# Reading a nanobody interface on a DUF2141 protein

A phenylalanine, large and nonpolar, sits in a loop otherwise rich in acidic and polar residues. It belongs to the target, a DUF2141 domain-containing protein from Roseobacteraceae.

Target sequence: MNKLFALTLFGAVLPLGALAEGVTLTVEGLRNDRGEVLVAVFDQAEAFDRLDFDKVVDFAEIPAHMGQVVHQFRALTSGPYAIFLFHDENSDQDLNFEGTTLLEGLGASGAANSGDDPDFSAASFPSGPVRIKVHYEE

Starting nanobody (VHH): EVQLVESGGGLVQPGGSLRLSCAASDYISGREALGWYRQAPGKGREFVAAIFNPDSTNYADSVKGRFTISRDNSKNTVYLQMNSLRAEDTAVYYCAAIHILNPGAAYWGQGTQVTVSS

In silico complex, binder last:
């Protein structure tokens, strides 16, 4: 895959556009190494705004590691995209609640703080790098 | 702003069944955990059941195996099928929509009375 930015700026043979291939997702704020991060990628506003998981354009299960993980979606070159993800700590591929208290962490593109709920317009980004923080209920 | 209206409560004998409905004034999205709470006289509000997405359900221990929560997104409605009702199920039942990213922004219905009398 493409290497460090410093290589591309000083006579590296890589064309400038090579850094725009696909989406590079960095997931931050993971609280442990358990399970996976389940990532849903949307390219349709209505699907994202409704969290219609039958309408994702791409999906990933990324092994969780405390702090952060990185994943690349090489095929996602057109954009705009929006992302919803959660930390599936028990690997049951489902969000877990006790009552209505979420037991697992969530994240979305365009959501800087716990409680942010961007619609597709606010969450969308072109292809390229995106960073998403995971937020857990306190 | 979502408004929730419960219906389907009533008086029923022990062992009977009721189906509660909760109609939302706006679409019910995958961004909200939808649930039922209940409150008996002189007691705090207690959790009954919740659904997030069509397949992710969660129940209080006291109702497992007897109650089933479901949703119909095309009708913006959540249901609670209550079977094998007991006197201790007597309460006002409240529908709630609790945003998974901002739980402090919950919406509550006005409640529907369920009475199970011998």

All structures and changes in binding described here were predicted, and none was measured. Numbering runs sequentially along each chain, without an antibody scheme. Each variant was compared with the parent, meaning the best design up to that point.

## CDR3, CDR2 and the target's phenylalanine loop

Changing I to V at position 98, in the binder's CDR3, made predicted binding go up. The starting design could not be placed reliably on the target, whereas this variant settled with V98 against target T100. Valine keeps isoleucine's branched shape with one carbon fewer, so it may have fitted a tight space more easily. This variant became the parent.

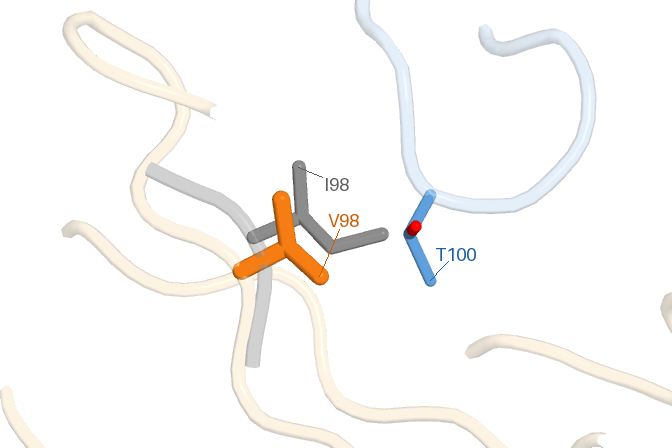
I to V at position 98 is shown beside target T100, with the old side chain gray, the new one orange and the target's residues blue. Only one of the repeated predictions is pictured each time, with dashes for its possible hydrogen bonds; the description keeps to bonds found in a majority of the models.

By the model's reckoning, the variant with Y to F at position 27 and S to T at position 56 bound about as well as the parent. In CDR1, either ring at 27 rested on target R50. In CDR2, S56 had only grazed target D94 and L95, while T56 packed against D94 and hydrogen-bonded to it. The new bond brought no evident net benefit, and neither edit was kept.

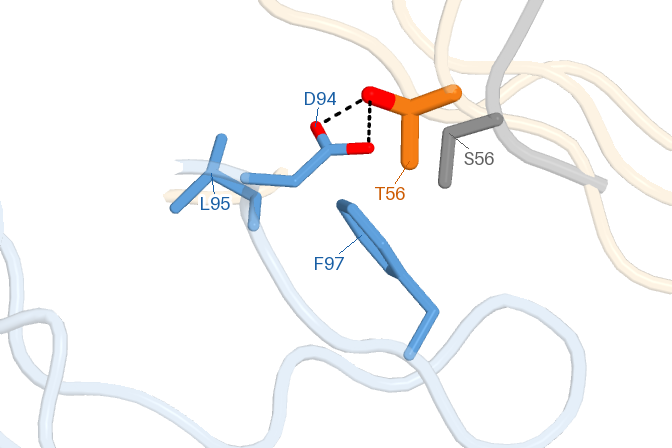
S to T at position 56 is shown with target D94, L95 and F97.

F to I at position 52, within CDR2, was predicted to disfavor binding. The parent's F52 had lain against target L95 and F97, but the variant had no dependable placement. Isoleucine is also hydrophobic, so the missing ingredient was probably the reach and flat face of the ring. F52 stayed.

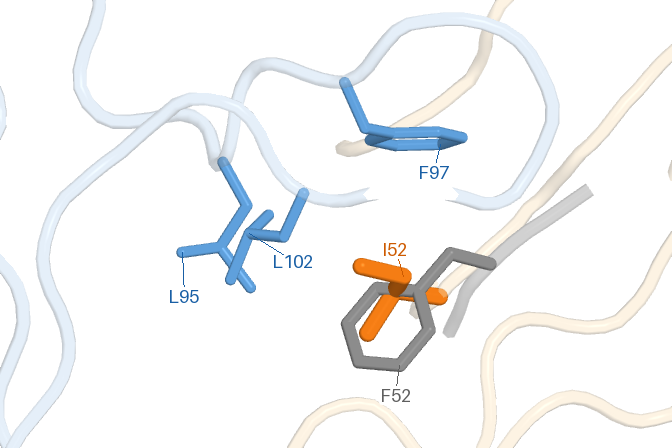
F to I at position 52 is shown with target L95, F97 and L102.

Computed affinity following A to S at position 105 turned out essentially unchanged. Neither side chain at this CDR3 position kept up any contact with the target, so the added hydroxyl presumably had nothing to engage. The parent was retained.

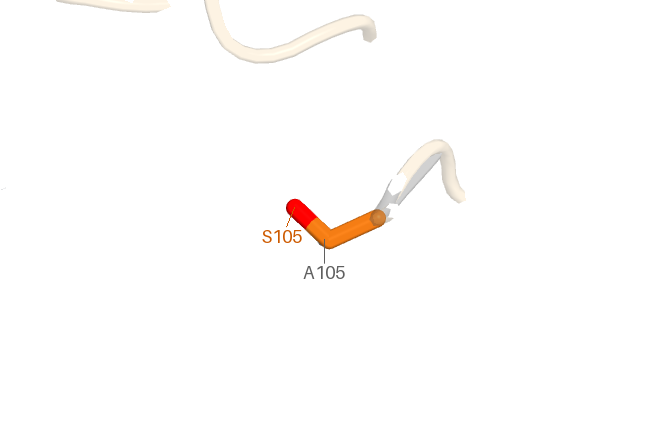
A to S at position 105 is shown with no target residue near enough to draw.

## The binder's loops around target D117 and D94

Given Y to L at position 27 and L to D at position 101, the model expected greatly diminished binding. Binder Y27 had rested on target R50, and L101, in CDR3, on target L106 and D117. The variant could no longer be placed with confidence. Putting a carboxylate beside a leucine and another aspartate was a plausible cause, although losing the ring at 27 may also have mattered. Both edits were dropped.

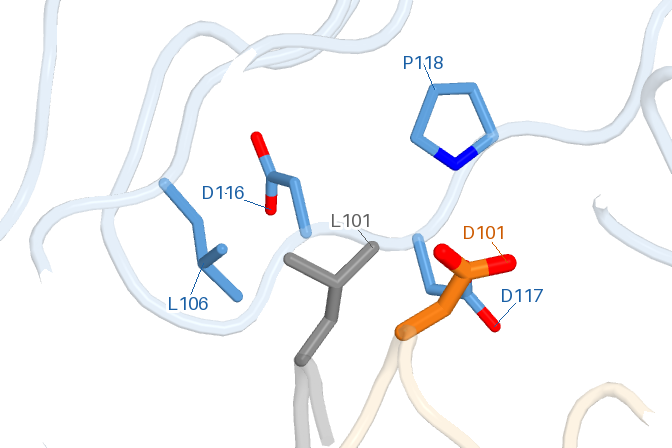
L to D at position 101 is shown laid onto the parent's pose, near target L106, D116, D117 and P118.

With S to N at position 56 and L to M at position 101, predicted binding went up. Where serine had scarcely reached the target, binder N56 hydrogen-bonded to target D94 and the backbone of L95, and leaned on F97. Binder M101 kept leucine's contacts with target L106 and D117 and added F84 and D116.

An amide can both donate and accept hydrogen bonds, and methionine is longer and more flexible than leucine. Either edit could therefore have supplied the gain, and both passed into the new parent.

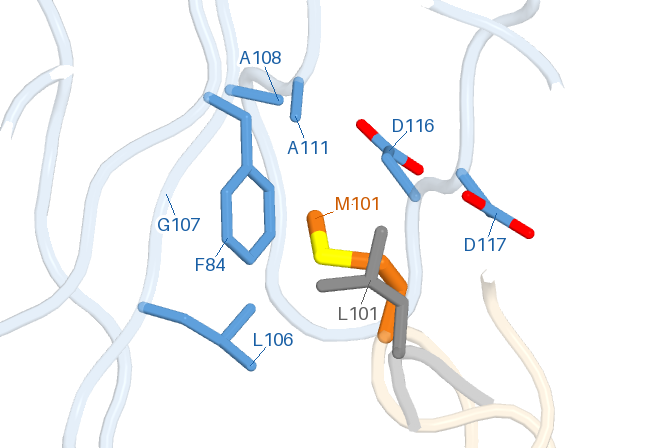
L to M at position 101 is shown with target residues including F84, L106, D116 and D117.

The model judged the variant with R to T at position 31 and V to I at position 98 a much weaker binder than the parent. R31, in CDR1, had formed salt bridges with target D49 and D117, hydrogen-bonded to the backbones of F48 and P118, and packed against F48 and L51. Of those partners, the short, neutral threonine reached only D117.

Binder I98 still met target T100, but binder A33 and I100 lost their packing on target F97 and F84, respectively. New bonds from binder Y27 to the target backbone did not compensate. Losing the arginine's network probably hurt, though the bulkier residue at 98 may have shared the blame. Neither edit was kept.

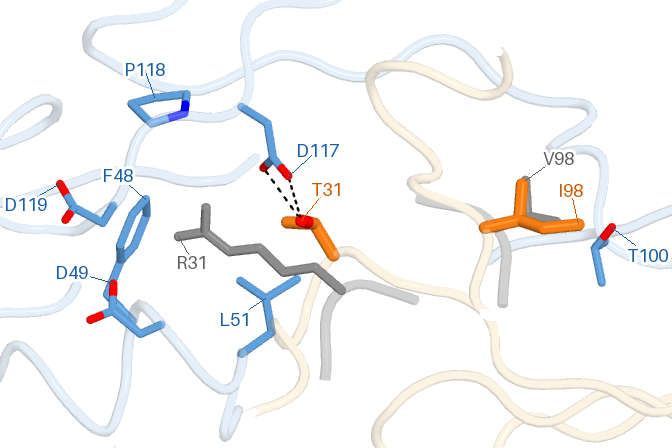
R to T at position 31 and V to I at position 98 are shown with target residues including F48, D49, T100 and D117.

N to V at position 102, in CDR3, had a roughly neutral influence on modelled binding. Asparagine had touched target G115, whereas valine lay against target D117, which also gained a hydrogen bond from binder H99. This looked like an exchange of contacts of similar worth, and N102 stayed.

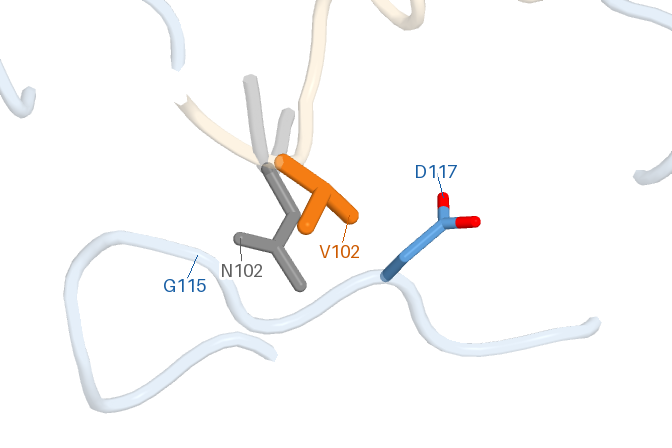
N to V at position 102 is shown with target G115 and D117.

Predicted affinity following R to N at position 31 turned out lower. Asparagine still packed against target L51 and hydrogen-bonded to D117, but the salt bridges and the bonds to the target backbone were gone. Because this edit came alone, it gave cleaner evidence that the acidic patch suited a long, positively charged side chain. R31 was retained.

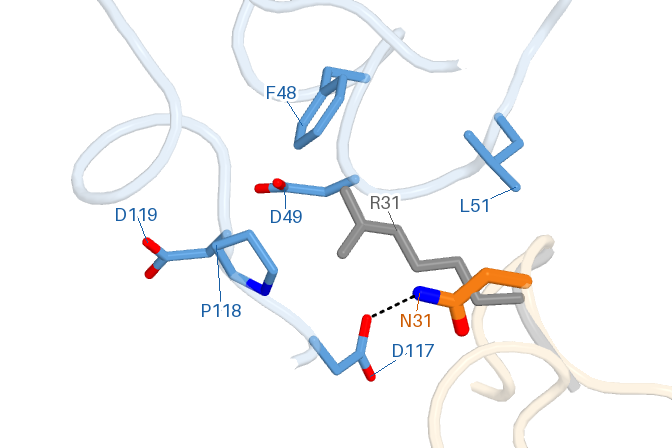
R to N at position 31 is shown with target residues including D49, L51 and D117.

Given V to S at position 98 and M to R at position 101, the model expected sharply diminished binding. Serine only brushed target T100, where valine had packed. Arginine lay along target G115, D116 and D117 and bonded to the D116 backbone, but gave up methionine's contacts with F84 and L106. Binder N58 also lost its bond to the backbone of target G99. The new polar contacts apparently could not replace nonpolar packing, though the cost could not be assigned to either edit. Both were discarded.

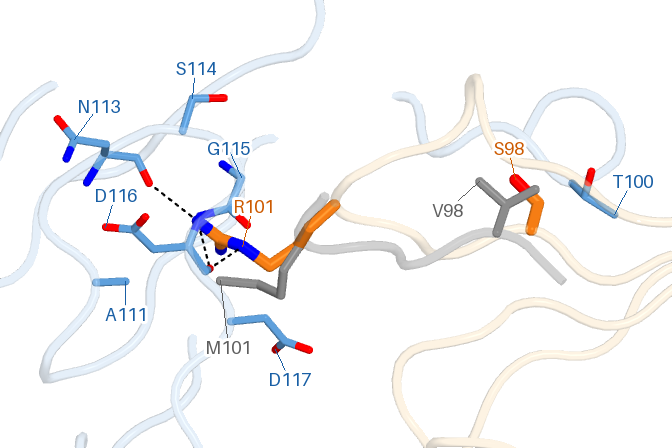
V to S at position 98 and M to R at position 101 are shown with target residues including T100, G115, D116 and D117.

## CDR2 and CDR1 along target D94 to T100

Changing N to A at position 56 made predicted binding go down. Alanine merely grazed target L95, without the hydrogen bonds to D94 and the L95 backbone or the packing on F97. A methyl group cannot stand in for an amide, and the result suggested that N56 contributed in its own right. It remained in the parent.

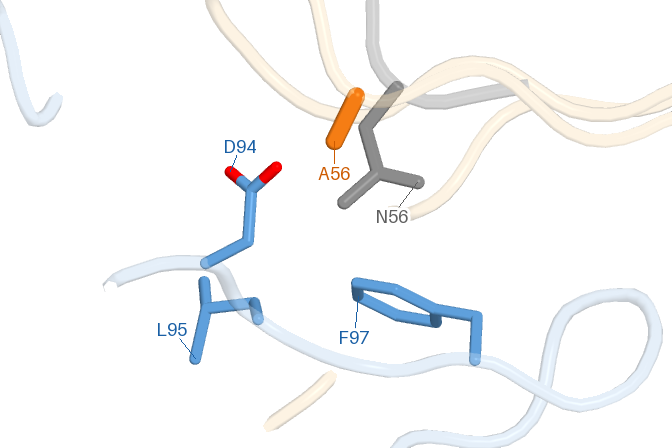
N to A at position 56 is shown with target D94, L95 and F97.

By the model's reckoning, the variant with F to Y at position 52 was a stronger binder than the parent. Tyrosine lay against target L95 and F97 just as phenylalanine had, so its own contacts did not explain the gain. The differences appeared in CDR1, where binder S29 met target R50 and binder G30 formed a backbone-to-backbone hydrogen bond with it, while Y27 lost its bond to that residue. Binder R31 traded packing on target F48 for D49. The nanobody may have settled a little differently, and Y52 was carried forward.

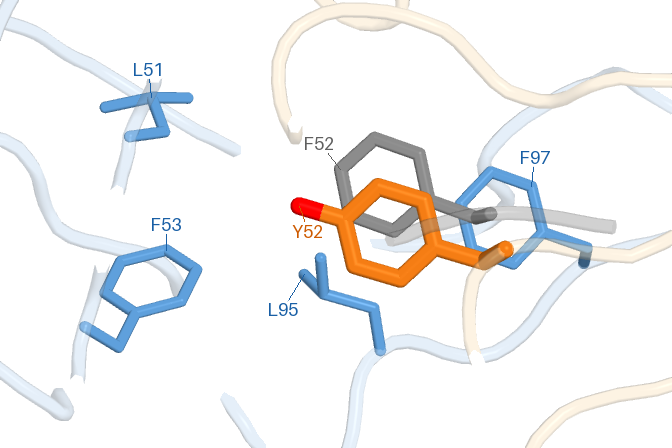
F to Y at position 52 is shown with target L51, F53, L95 and F97.

Y to M at position 27 together with N to K at position 56 was predicted to disfavor binding strongly. Methionine did not hold tyrosine's contact with target R50, and binder S29 lost that contact too. Lysine kept the bond to the backbone of target L95 but only packed against D94, with no hydrogen bond. Opposite charges do not guarantee a salt bridge, and lysine may have been too long to make one here. Either edit could have been responsible, and neither was kept.

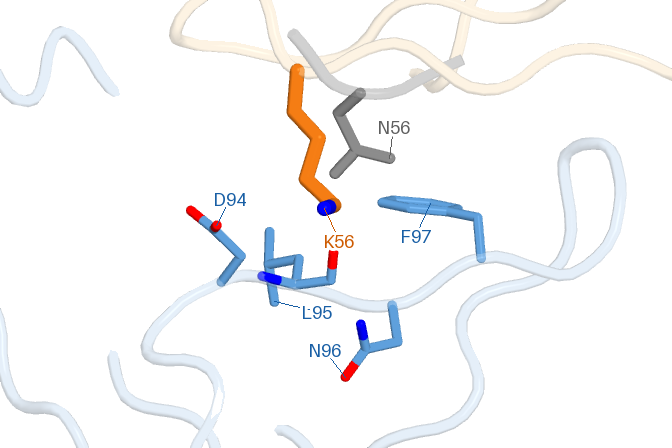
N to K at position 56 is shown with target D94, L95, N96 and F97.

Computed affinity following A to V at position 33, in CDR1, turned out higher. Valine touched the same target residues as alanine, F97 and T100, and its extra methyl groups probably filled the space beside them more completely. Elsewhere, binder I100 gained packing on target L106, while binder A50 lost contact with target T100. This variant became the parent.

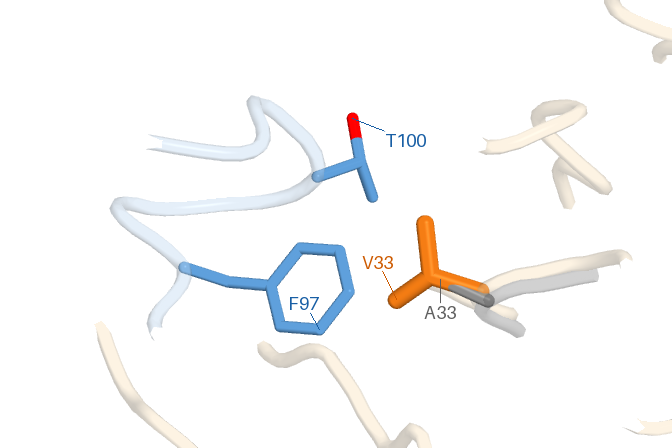
A to V at position 33 is shown with target F97 and T100.

Given N to S at position 56 and N to D at position 102, the model expected binding to be much diminished. Serine made only glancing contact with target D94 and L95, losing asparagine's hydrogen bonds. Aspartate still touched target G115 but no longer bonded to its backbone. It lacks the amide's hydrogen-bond donor, and its charge may have been unwelcome near target D116 and D117. The two effects could not be separated, and both asparagines stayed.

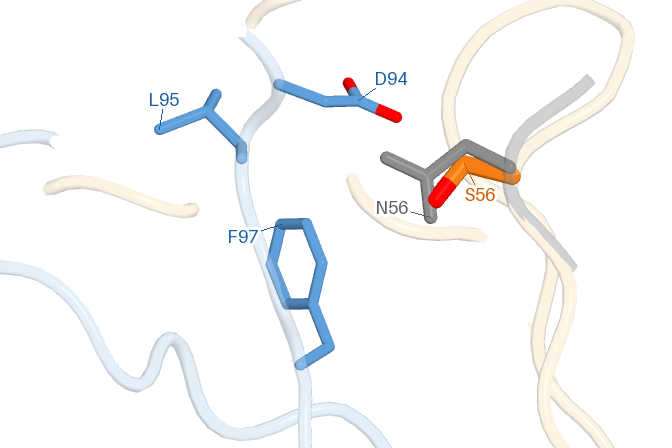
N to S at position 56 is shown with target D94, L95 and F97.

With G to K at position 35, at the end of CDR1, predicted binding fell steeply. Glycine had been just within reach of target T100, and with lysine the model found no convincing arrangement of the complex. There was probably too little room for a long, charged side chain where the target's loop approached the binder. G35 was retained.

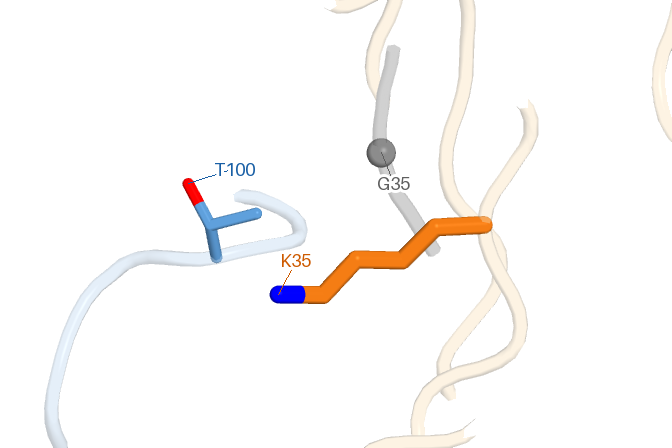
G to K at position 35 is shown beside target T100.

## The whole interface

The best design carried A to V at position 33, F to Y at position 52, S to N at position 56, I to V at position 98 and L to M at position 101. Its predicted binding was far better than that of the starting design, and its interface was modelled with confidence.

Final sequence: EVQLVESGGGLVQPGGSLRLSCAASDYISGREVLGWYRQAPGKGREFVAAIYNPDNTNYADSVKGRFTISRDNSKNTVYLQMNSLRAEDTAVYYCAAVHIMNPGAAYWGQGTQVTVSS

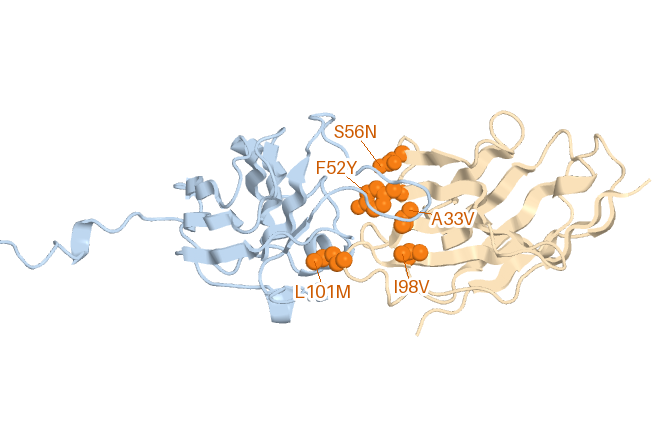
The final complex is shown with the target pale blue, the binder pale orange and the side chains that differ from the start as orange spheres.

The predictions favored a close fit around the target's loop from L95 to T100. On the binder, that meant an aromatic ring at 52, preferably tyrosine, and compact valines at 33 and 98, with framework Y37 and F47 alongside. Binder I100 and M101 supplied nonpolar cover for target F84 and L106.

For the polar contacts, the predictions favored arginine at binder position 31, reaching target D117 and the backbone around F48, and asparagine at 56, linking target D94 with the L95 backbone. Binder positions 102 and 105 tolerated valine and serine, respectively, and phenylalanine appeared acceptable at 27.

The predictions argued against removing the ring at binder position 52, shortening R31, stripping the amide from N56 or crowding position 35 with lysine. Charged residues at 101 or 102, lysine at 56, serine at 98 and nonaromatic residues at 27 also looked worth avoiding, though each was seen only alongside another edit.